The starting design is a 119-residue nanobody seated against a bacterial polymerase nucleotidyl transferase domain-containing protein. None of the binders described here has been made or assayed, so every structure and outcome is a computed prediction.

Target sequence: MVVHESIELKKREIEELCRAHSVRRLDLFGSAVSDRFDLRSSDVDVLVEFDAGPGFDYFGTYFDLKEGLERVLGRPVDLVSVTSIRNPFFKQQVLETRELLYAA

Starting nanobody: QVQLQESGGGLVQAGGSLRLSCAASGYTVSTYGHGWYRQAPGKEREFVAAIFIDGGTVYADSVKGRFTISRDNAKNTVYLQMNSLKPEDTAVYYCAAYYSSFRGSAEYWGQGTQVTVSS

A model of the two together, with the target as the first chain:
Amino acid sequence: MVVHESIELKKREIEELCRAHSVRRLDLFGSAVSDRFDLRSSDVDVLVEFDAGPGFDYFGTYFDLKEGLERVLGRPVDLVSVTSIRNPFFKQQVLETRELLYAA
Amino acid sequence: QVQLQESGGGLVQAGGSLRLSCAASGYTVSTYGHGWYRQAPGKEREFVAAIFIDGGTVYADSVKGRFTISRDNAKNTVYLQMNSLKPEDTAVYYCAAYYSSFRGSAEYWGQGTQVTVSS
Repeated sequence: MVVHESIELKKREIEELCRAHSVRRLDLFGSAVSDRFDLRSSDVDVLVEFDAGPGFDYFGTYFDLKEGLERVLGRPVDLVSVTSIRNPFFKQQVLETRELLYAA
Repeated sequence: QVQLQESGGGLVQAGGSLRLSCAASGYTVSTYGHGWYRQAPGKEREFVAAIFIDGGTVYADSVKGRFTISRDNAKNTVYLQMNSLKPEDTAVYYCAAYYSSFRGSAEYWGQGTQVTVSS
């Protein structure tokens, strides 16, 4: 599977955001990894796993990261935290279709 | 105008239960993420639990298995069910709402409700 080229152009900025927000792993999934992706019209589906320590503020960090990714990519981002997925069928599908963008 | 109002705090003996409510006005709770935070005297405010727009939840390790965050869209209210309370849970509990979109973001906080757990 191939990460969309327009997202690849922003990879260094995305890596900087990930380092600043305790991200262990960031992946693209859904339409962002399909051949139908159009950055001008599609939301970017992003999966995040945080490197959480004691007292980690999942909620605040989640929104700070989402806002930063939207600024870098110039379009809406659907940020999904691995730890908040409740539907195991959906979780399995996301994990099977994801494409790595960043790993700590 | 967005407003959050916490209620349901009080004094309870260790091992007891309380349910906190966060009544929202000026928006629909299903359109925002919500979190509970707490602050004990002399300590920094700490994360307790959150419920995201899609209904997913996360908890601080110190409360996992004892606390449950939920929401009732019909009552426009977010809840924190607190079971098996310990003296260490004594704090002012704050409800927060977060909205973020490509066009901007907003963050709102309630005034807090006191929870005191006696040994």

Residues are numbered sequentially along each chain, not by an antibody scheme. The nanobody's framework residues Tyr37 and Phe47 rest on target Asp57 and Phe59. Its CDR2 loop meets a row of helical aromatics, target Tyr58, Phe59, Tyr62 and Phe63, while CDR3 follows that helix past Glu67 and Glu70 to the loop beyond. Each design is made from the parent sequence, meaning the best one so far, and compared with it.

The first change is F102T. In CDR3, Phe102 lies against target Glu70, Gly74, Arg75 and Pro76, and its backbone hydrogen-bonds to Glu70. Per the model, F102T probably lowers affinity sharply. No reliable pose emerges, suggesting that threonine is too small to cover this loop, and Phe102 stays.

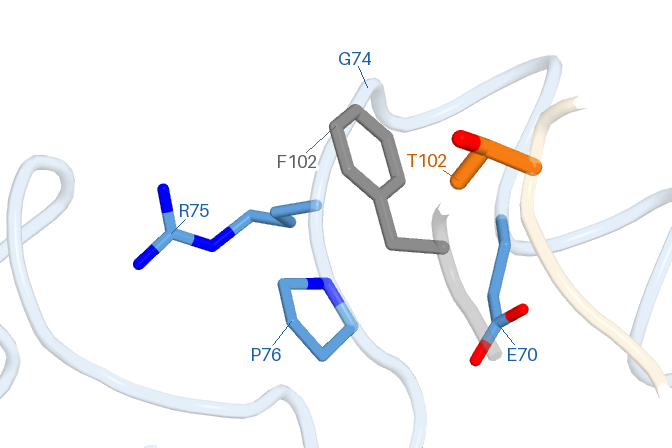
F102T beside target Glu70, Gly74, Arg75 and Pro76, with the old side chain gray, the new one orange and target residues blue. Throughout, dashed lines are the polar contacts of just the one model drawn; the text counts only contacts that most of the models share.

A96D alters an alanine at the base of CDR3 that just grazes target Phe59. In this variant, the predicted bond with the target is far weaker than in the parent sequence. The nanobody cannot be placed with confidence, perhaps because a larger, charged group fits poorly beside that ring. The change is dropped.

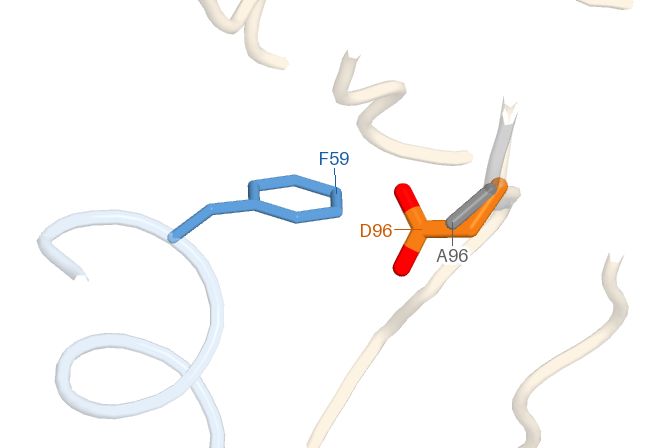
A96D laid onto the parent's pose, with target Phe59.

G104R replaces a CDR3 glycine that has no steady contact with the target. Following G104R, the modelled complex is more stable, and this becomes the parent sequence. The arginine finds no lasting partner either, so contacts do not explain the gain.

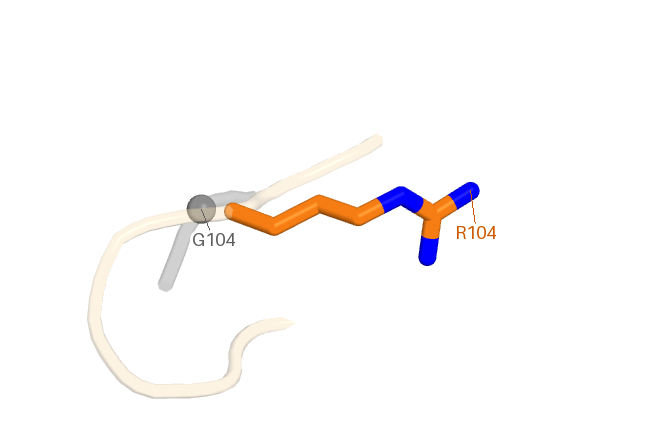
G104R, with no target residue near enough to draw.

In CDR2, Phe52 nestles among target Phe59, Tyr62, Phe63 and Ser84. Consider F52Y, which is predicted to worsen binding greatly and is discarded. There is no dependable pose to inspect, but the added hydroxyl may be too polar or too bulky for this largely hydrophobic site.

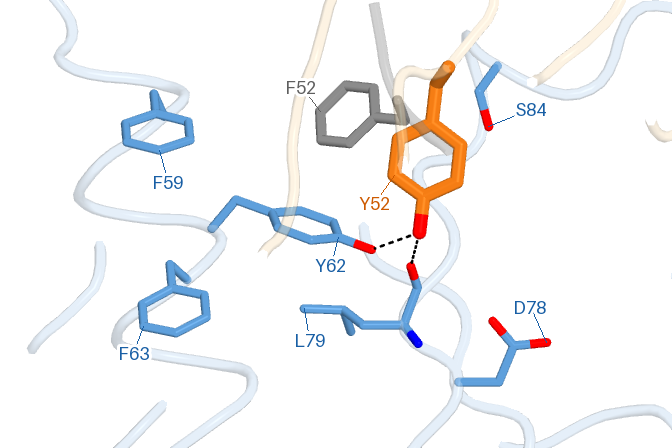
F52Y among target Phe59, Tyr62, Phe63, Asp78, Leu79 and Ser84.

A96Y returns to the alanine at the edge of target Phe59. The model suggests a steep loss of affinity, and Ala96 remains. The complex is again poorly defined. Since an aromatic fares as badly as an acid, lack of room is a plausible common cause.

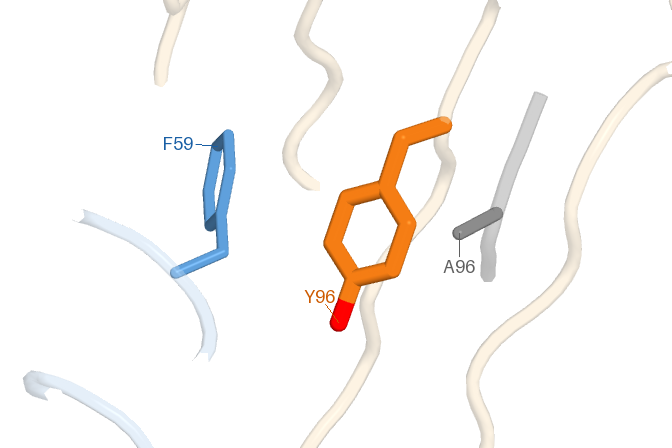
A96Y next to target Phe59.

G56E+T57S changes CDR2, where Gly56 brushes target Ser84 and Arg86, and Thr57 brushes target Thr83 and Ser84. In this variant, the bond with the target is computed to be far weaker, and neither change is kept. No clear pose results. The turn may need glycine's flexibility, although the two effects cannot be separated.

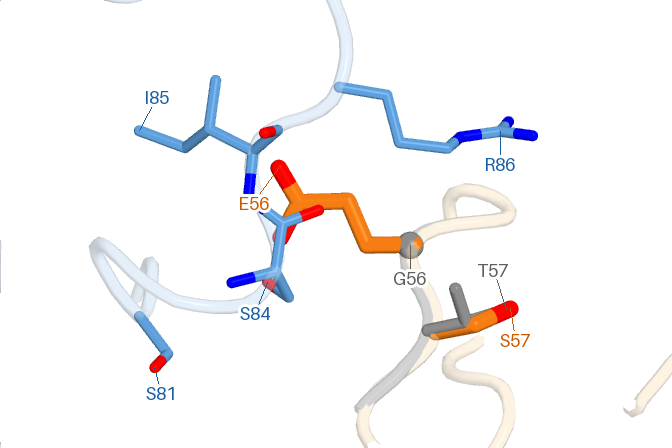
G56E+T57S overlaid on the parent's pose, near target Ser81, Ser84, Ile85 and Arg86.

V58L+S100E spans two loops. Val58 in CDR2 touches target Tyr58, Thr83 and Ser84, while Ser100 in CDR3 leans on target Phe63. Following these changes, the predicted complex is much less stable, so the parent sequence stands. With no trustworthy pose, one can only suspect repulsion between the new glutamate and target Glu67 and Glu70, or a poor fit for leucine.

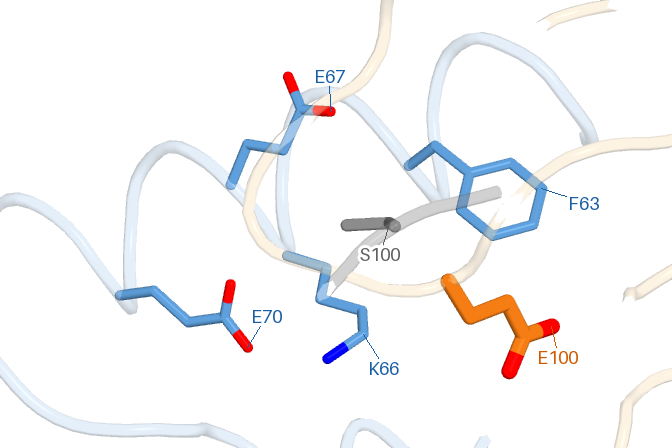
S100E with target Phe63, Lys66, Glu67 and Glu70.

Ala50 in CDR2 sits against target Phe59, and Ser101 in CDR3 only skims target Glu70. Consider A50Y+S101K, which is expected to impair binding severely and is set aside. The binding mode becomes uncertain. A tyrosine could crowd target Phe59, but the lysine may also contribute.

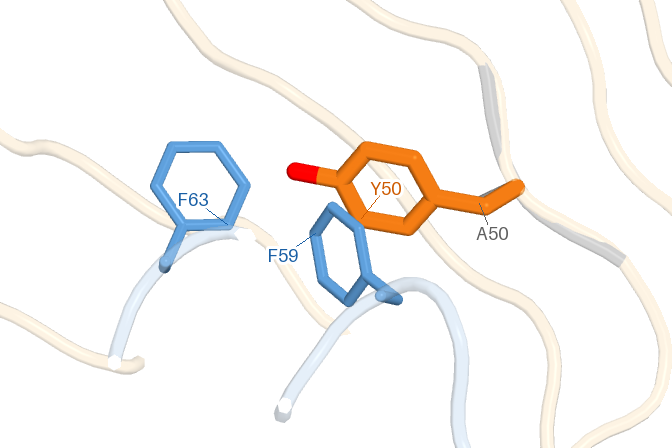
A50Y placed on the parent's pose, with target Phe59 and Phe63.

V58Y puts a ring in place of the valine touching target Tyr58, Thr83 and Ser84. Per the model, it probably boosts affinity, and it joins the parent sequence. The nanobody's new Tyr58 packs against the target's Tyr58 (the shared number is a coincidence) and gives up the packing on Thr83 and Ser84. Nanobody Phe52 now reaches target Tyr58 too, so a tighter aromatic cluster is the likely benefit.

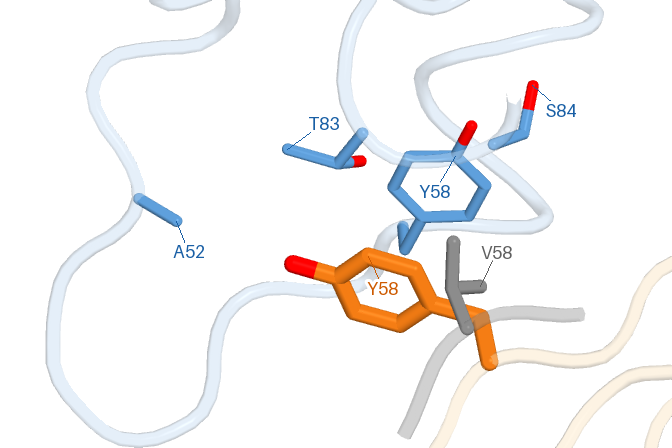
V58Y with target Ala52, Tyr58, Thr83 and Ser84.

S100E now comes alone. In the current parent sequence, Ser100 touches target Phe63 and hydrogen-bonds to target Glu67. In the S100E variant, predicted binding is far weaker, and serine stays. Once more there is no convincing pose. Glutamate is thus enough to do the damage here, plausibly by bringing extra bulk and negative charge to an acidic stretch of helix.

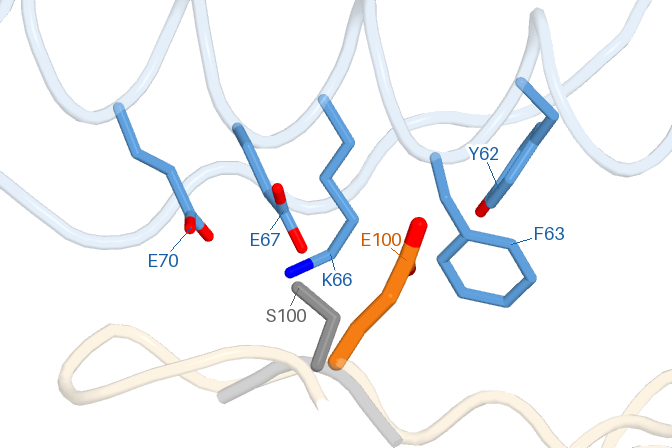
S100E superimposed on the parent's pose, with target Tyr62, Phe63, Lys66, Glu67 and Glu70.

S101H+R103L changes both neighbours of nanobody Phe102. Ser101 lightly touches target Glu70, and Arg103 has no consistent partner. Following this pair, the computed complex is more stable, and both are carried forward. His101 grazes target Lys66 and Glu70, and Leu103 grazes target Glu70 and Arg71. Such faint contacts neither explain the gain nor show which change supplies it.

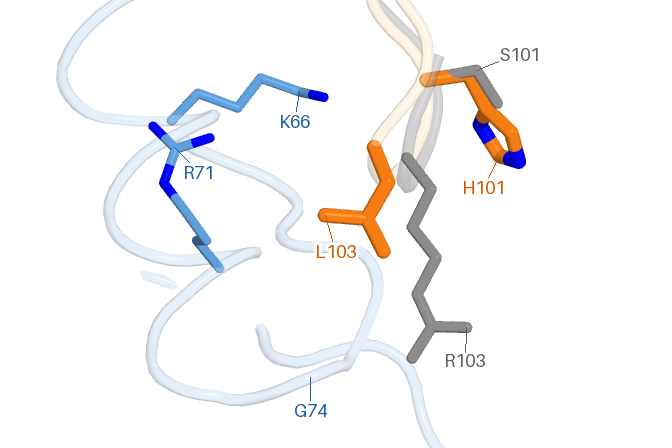
S101H+R103L near target Lys66, Arg71 and Gly74.

Nanobody Ser100 still rests on target Phe63 and bonds to Glu67. Consider S100Y, which tends to worsen binding in the model and is not adopted. Tyr100 spreads over target Phe63, Lys66, Glu67 and Glu70 and hydrogen-bonds to Glu70, which nanobody Leu103 now also packs against. However, nanobody Tyr98 loses its packing and hydrogen bond with target Glu67. The larger residue seems to gain its contacts at a neighbour's expense.

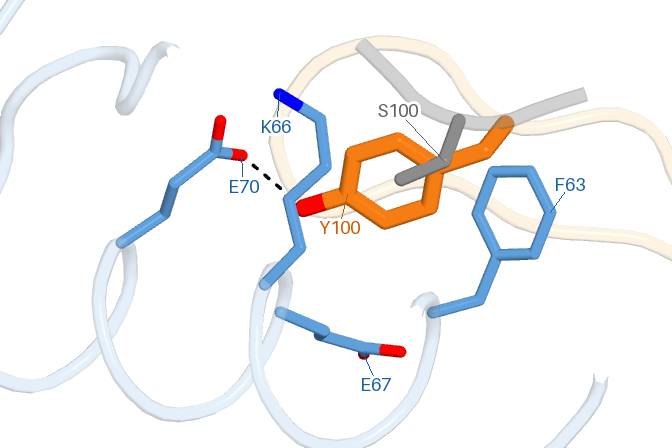
S100Y against target Phe63, Lys66, Glu67 and Glu70.

Y58M+S105Y replaces the nanobody tyrosine lying on target Tyr58 and a CDR3 serine that now only brushes target Glu67. The model points to much lower affinity, and the pair is rejected. It yields no reliable pose. Losing the ring-to-ring contact, adding bulk beside the helix, or both could be responsible.

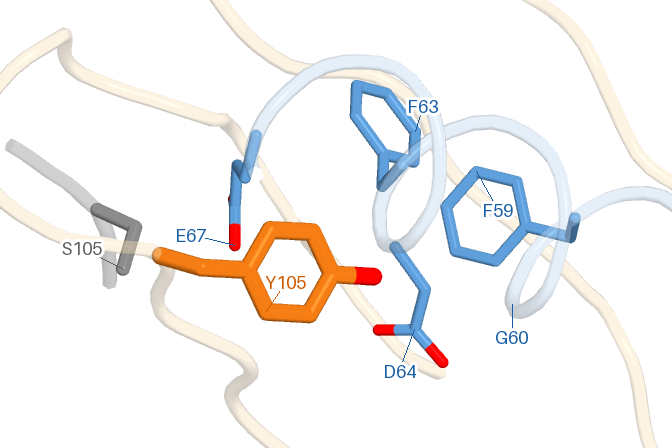
S105Y laid onto the parent's pose, with target Phe59, Gly60, Phe63, Asp64 and Glu67.

E107R reverses the charge of a CDR3 glutamate with no regular target contact. In this variant, the modelled bond with the target is weaker, so Glu107 is retained. Arg107 forms a salt bridge with target Asp64, and nanobody Leu103 and Ser105 gain hydrogen bonds to target Glu70 and Glu67, respectively. Yet nanobody Tyr98 and Ser100 both lose theirs to Glu67, and that rearrangement may cost more than the new bonds return.

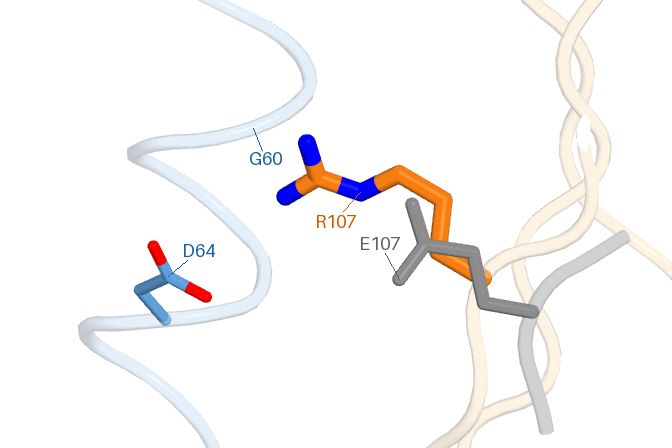
E107R with target Gly60 and Asp64.

F102Y adds a hydroxyl to the ring covering target Glu70, Gly74, Arg75 and Pro76. Following F102Y, the complex is predicted to be about equally stable, and the parent sequence is unchanged. Tyrosine keeps the same packing while trading the backbone hydrogen bond to Glu70 for a bond to the backbone of Gly74. Read alongside F102T, this suggests that the ring is what matters.

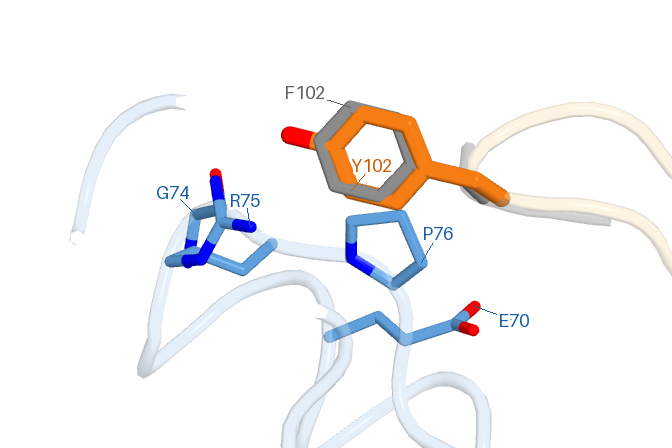
F102Y against target Glu70, Gly74, Arg75 and Pro76.

Nanobody Phe52 contacts target Tyr58, Phe59, Tyr62 and Phe63, while Tyr98 in CDR3 lies on target Phe59, Phe63 and Glu67 and hydrogen-bonds to that glutamate. Consider F52M+Y98R, which is expected to improve binding and becomes the parent sequence. Met52 keeps the same aromatic partners. Arg98 still packs against Phe59 and Phe63 and forms salt bridges with target Asp64 and Glu67. Nearby, nanobody Tyr37 gains a hydrogen bond to the backbone of target Gly60, and Ser100 meets target Lys66 and shifts its hydrogen bond from Glu67 to Glu70. Arginine's hydrocarbon stem and charged tip appear well suited to a place where rings border acids, though neither change can be credited alone.

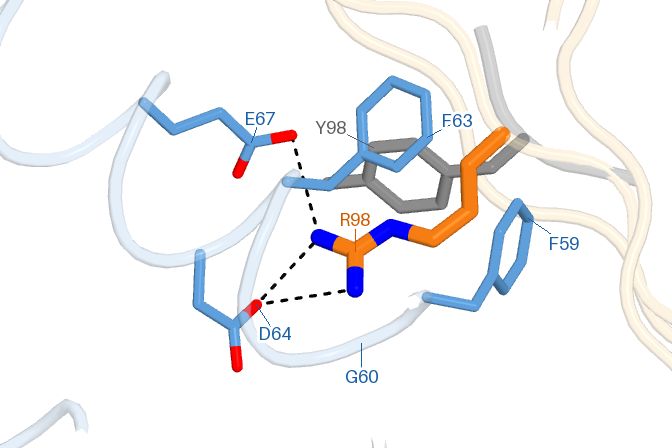
Y98R with target Phe59, Gly60, Phe63, Asp64 and Glu67.

A97L enlarges a CDR3 alanine in marginal contact with target Phe59. Per the model, affinity probably falls a long way, and Ala97 is kept. No settled pose is found, and so slight a contact explains little. Leucine may instead disturb the nanobody's own packing beneath the loop.

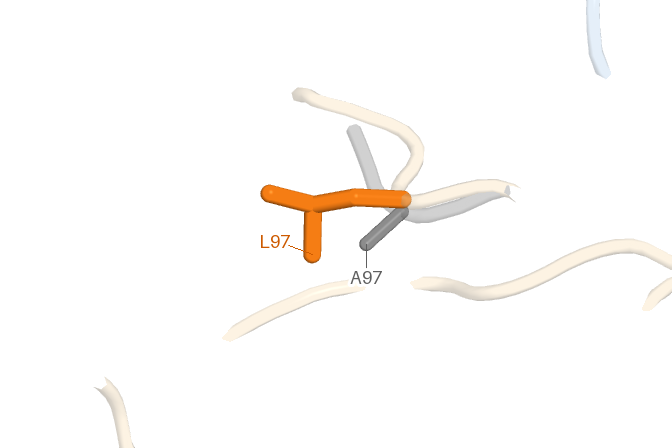
A97L overlaid on the parent's pose, with no target residue close enough to show.

A96L+S100K alters the alanine grazing target Phe59 and the serine that touches target Phe63, Lys66 and Glu67 and hydrogen-bonds to Glu70. In this variant, the predicted bond is weaker than in the parent sequence, and the pair is dropped. Leu96 packs against Phe59 and Lys100 makes a salt bridge with Glu70, but nanobody Arg98 loses its bridge to Glu67. Either larger side chain might be nudging that arginine out of place.

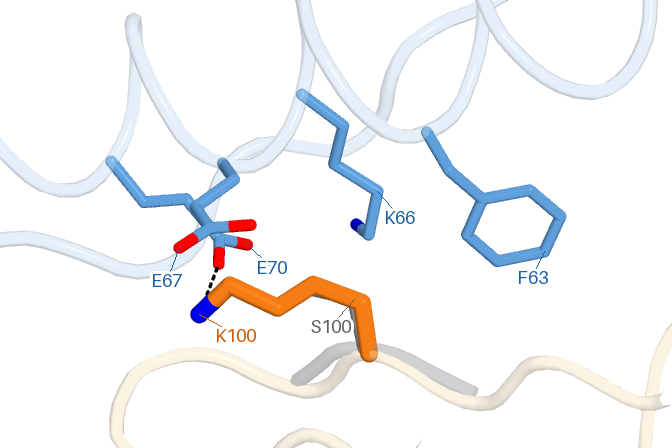
S100K beside target Phe63, Lys66, Glu67 and Glu70.

The best design overall carries F52M+V58Y+Y98R+S101H+R103L+G104R. Its interface is confidently modelled, and it is predicted to bind far better than the starting nanobody.

Final sequence: QVQLQESGGGLVQAGGSLRLSCAASGYTVSTYGHGWYRQAPGKEREFVAAIMIDGGTYYADSVKGRFTISRDNAKNTVYLQMNSLKPEDTAVYYCAARYSHFLRSAEYWGQGTQVTVSS

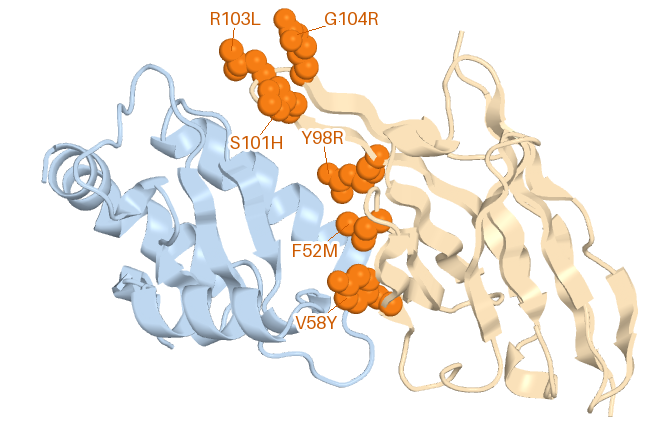
The whole final complex, with the target pale blue, the nanobody pale orange and side chains that differ from the start as orange spheres.

Against this target, the predictions favor a close hydrophobic fit around its Tyr58, Phe59, Tyr62 and Phe63. The nanobody supplies this through Tyr37, Phe47, a small Ala50, methionine or phenylalanine at 52, and a tyrosine at 58 that, in the final model, also hydrogen-bonds to target Tyr58. Along target Asp64, Glu67 and Glu70, they favor arginine at 98, seen only together with Met52, and a small, neutral serine at 100. An aromatic ring at 102 covers the target loop from Gly74 to Pro76.

The predictions argue against enlarging nanobody Ala96, Ala97 or Ser100, and especially against an acid at 100, a tyrosine at 52 or loss of the ring at 102. Replacing Ala50, Gly56 or Ser105 also looks risky, though that evidence comes only from paired changes. Added contacts deserve caution when they pull nanobody residue 98 away from target Glu67, since each design seen to make that trade is predicted to bind less well.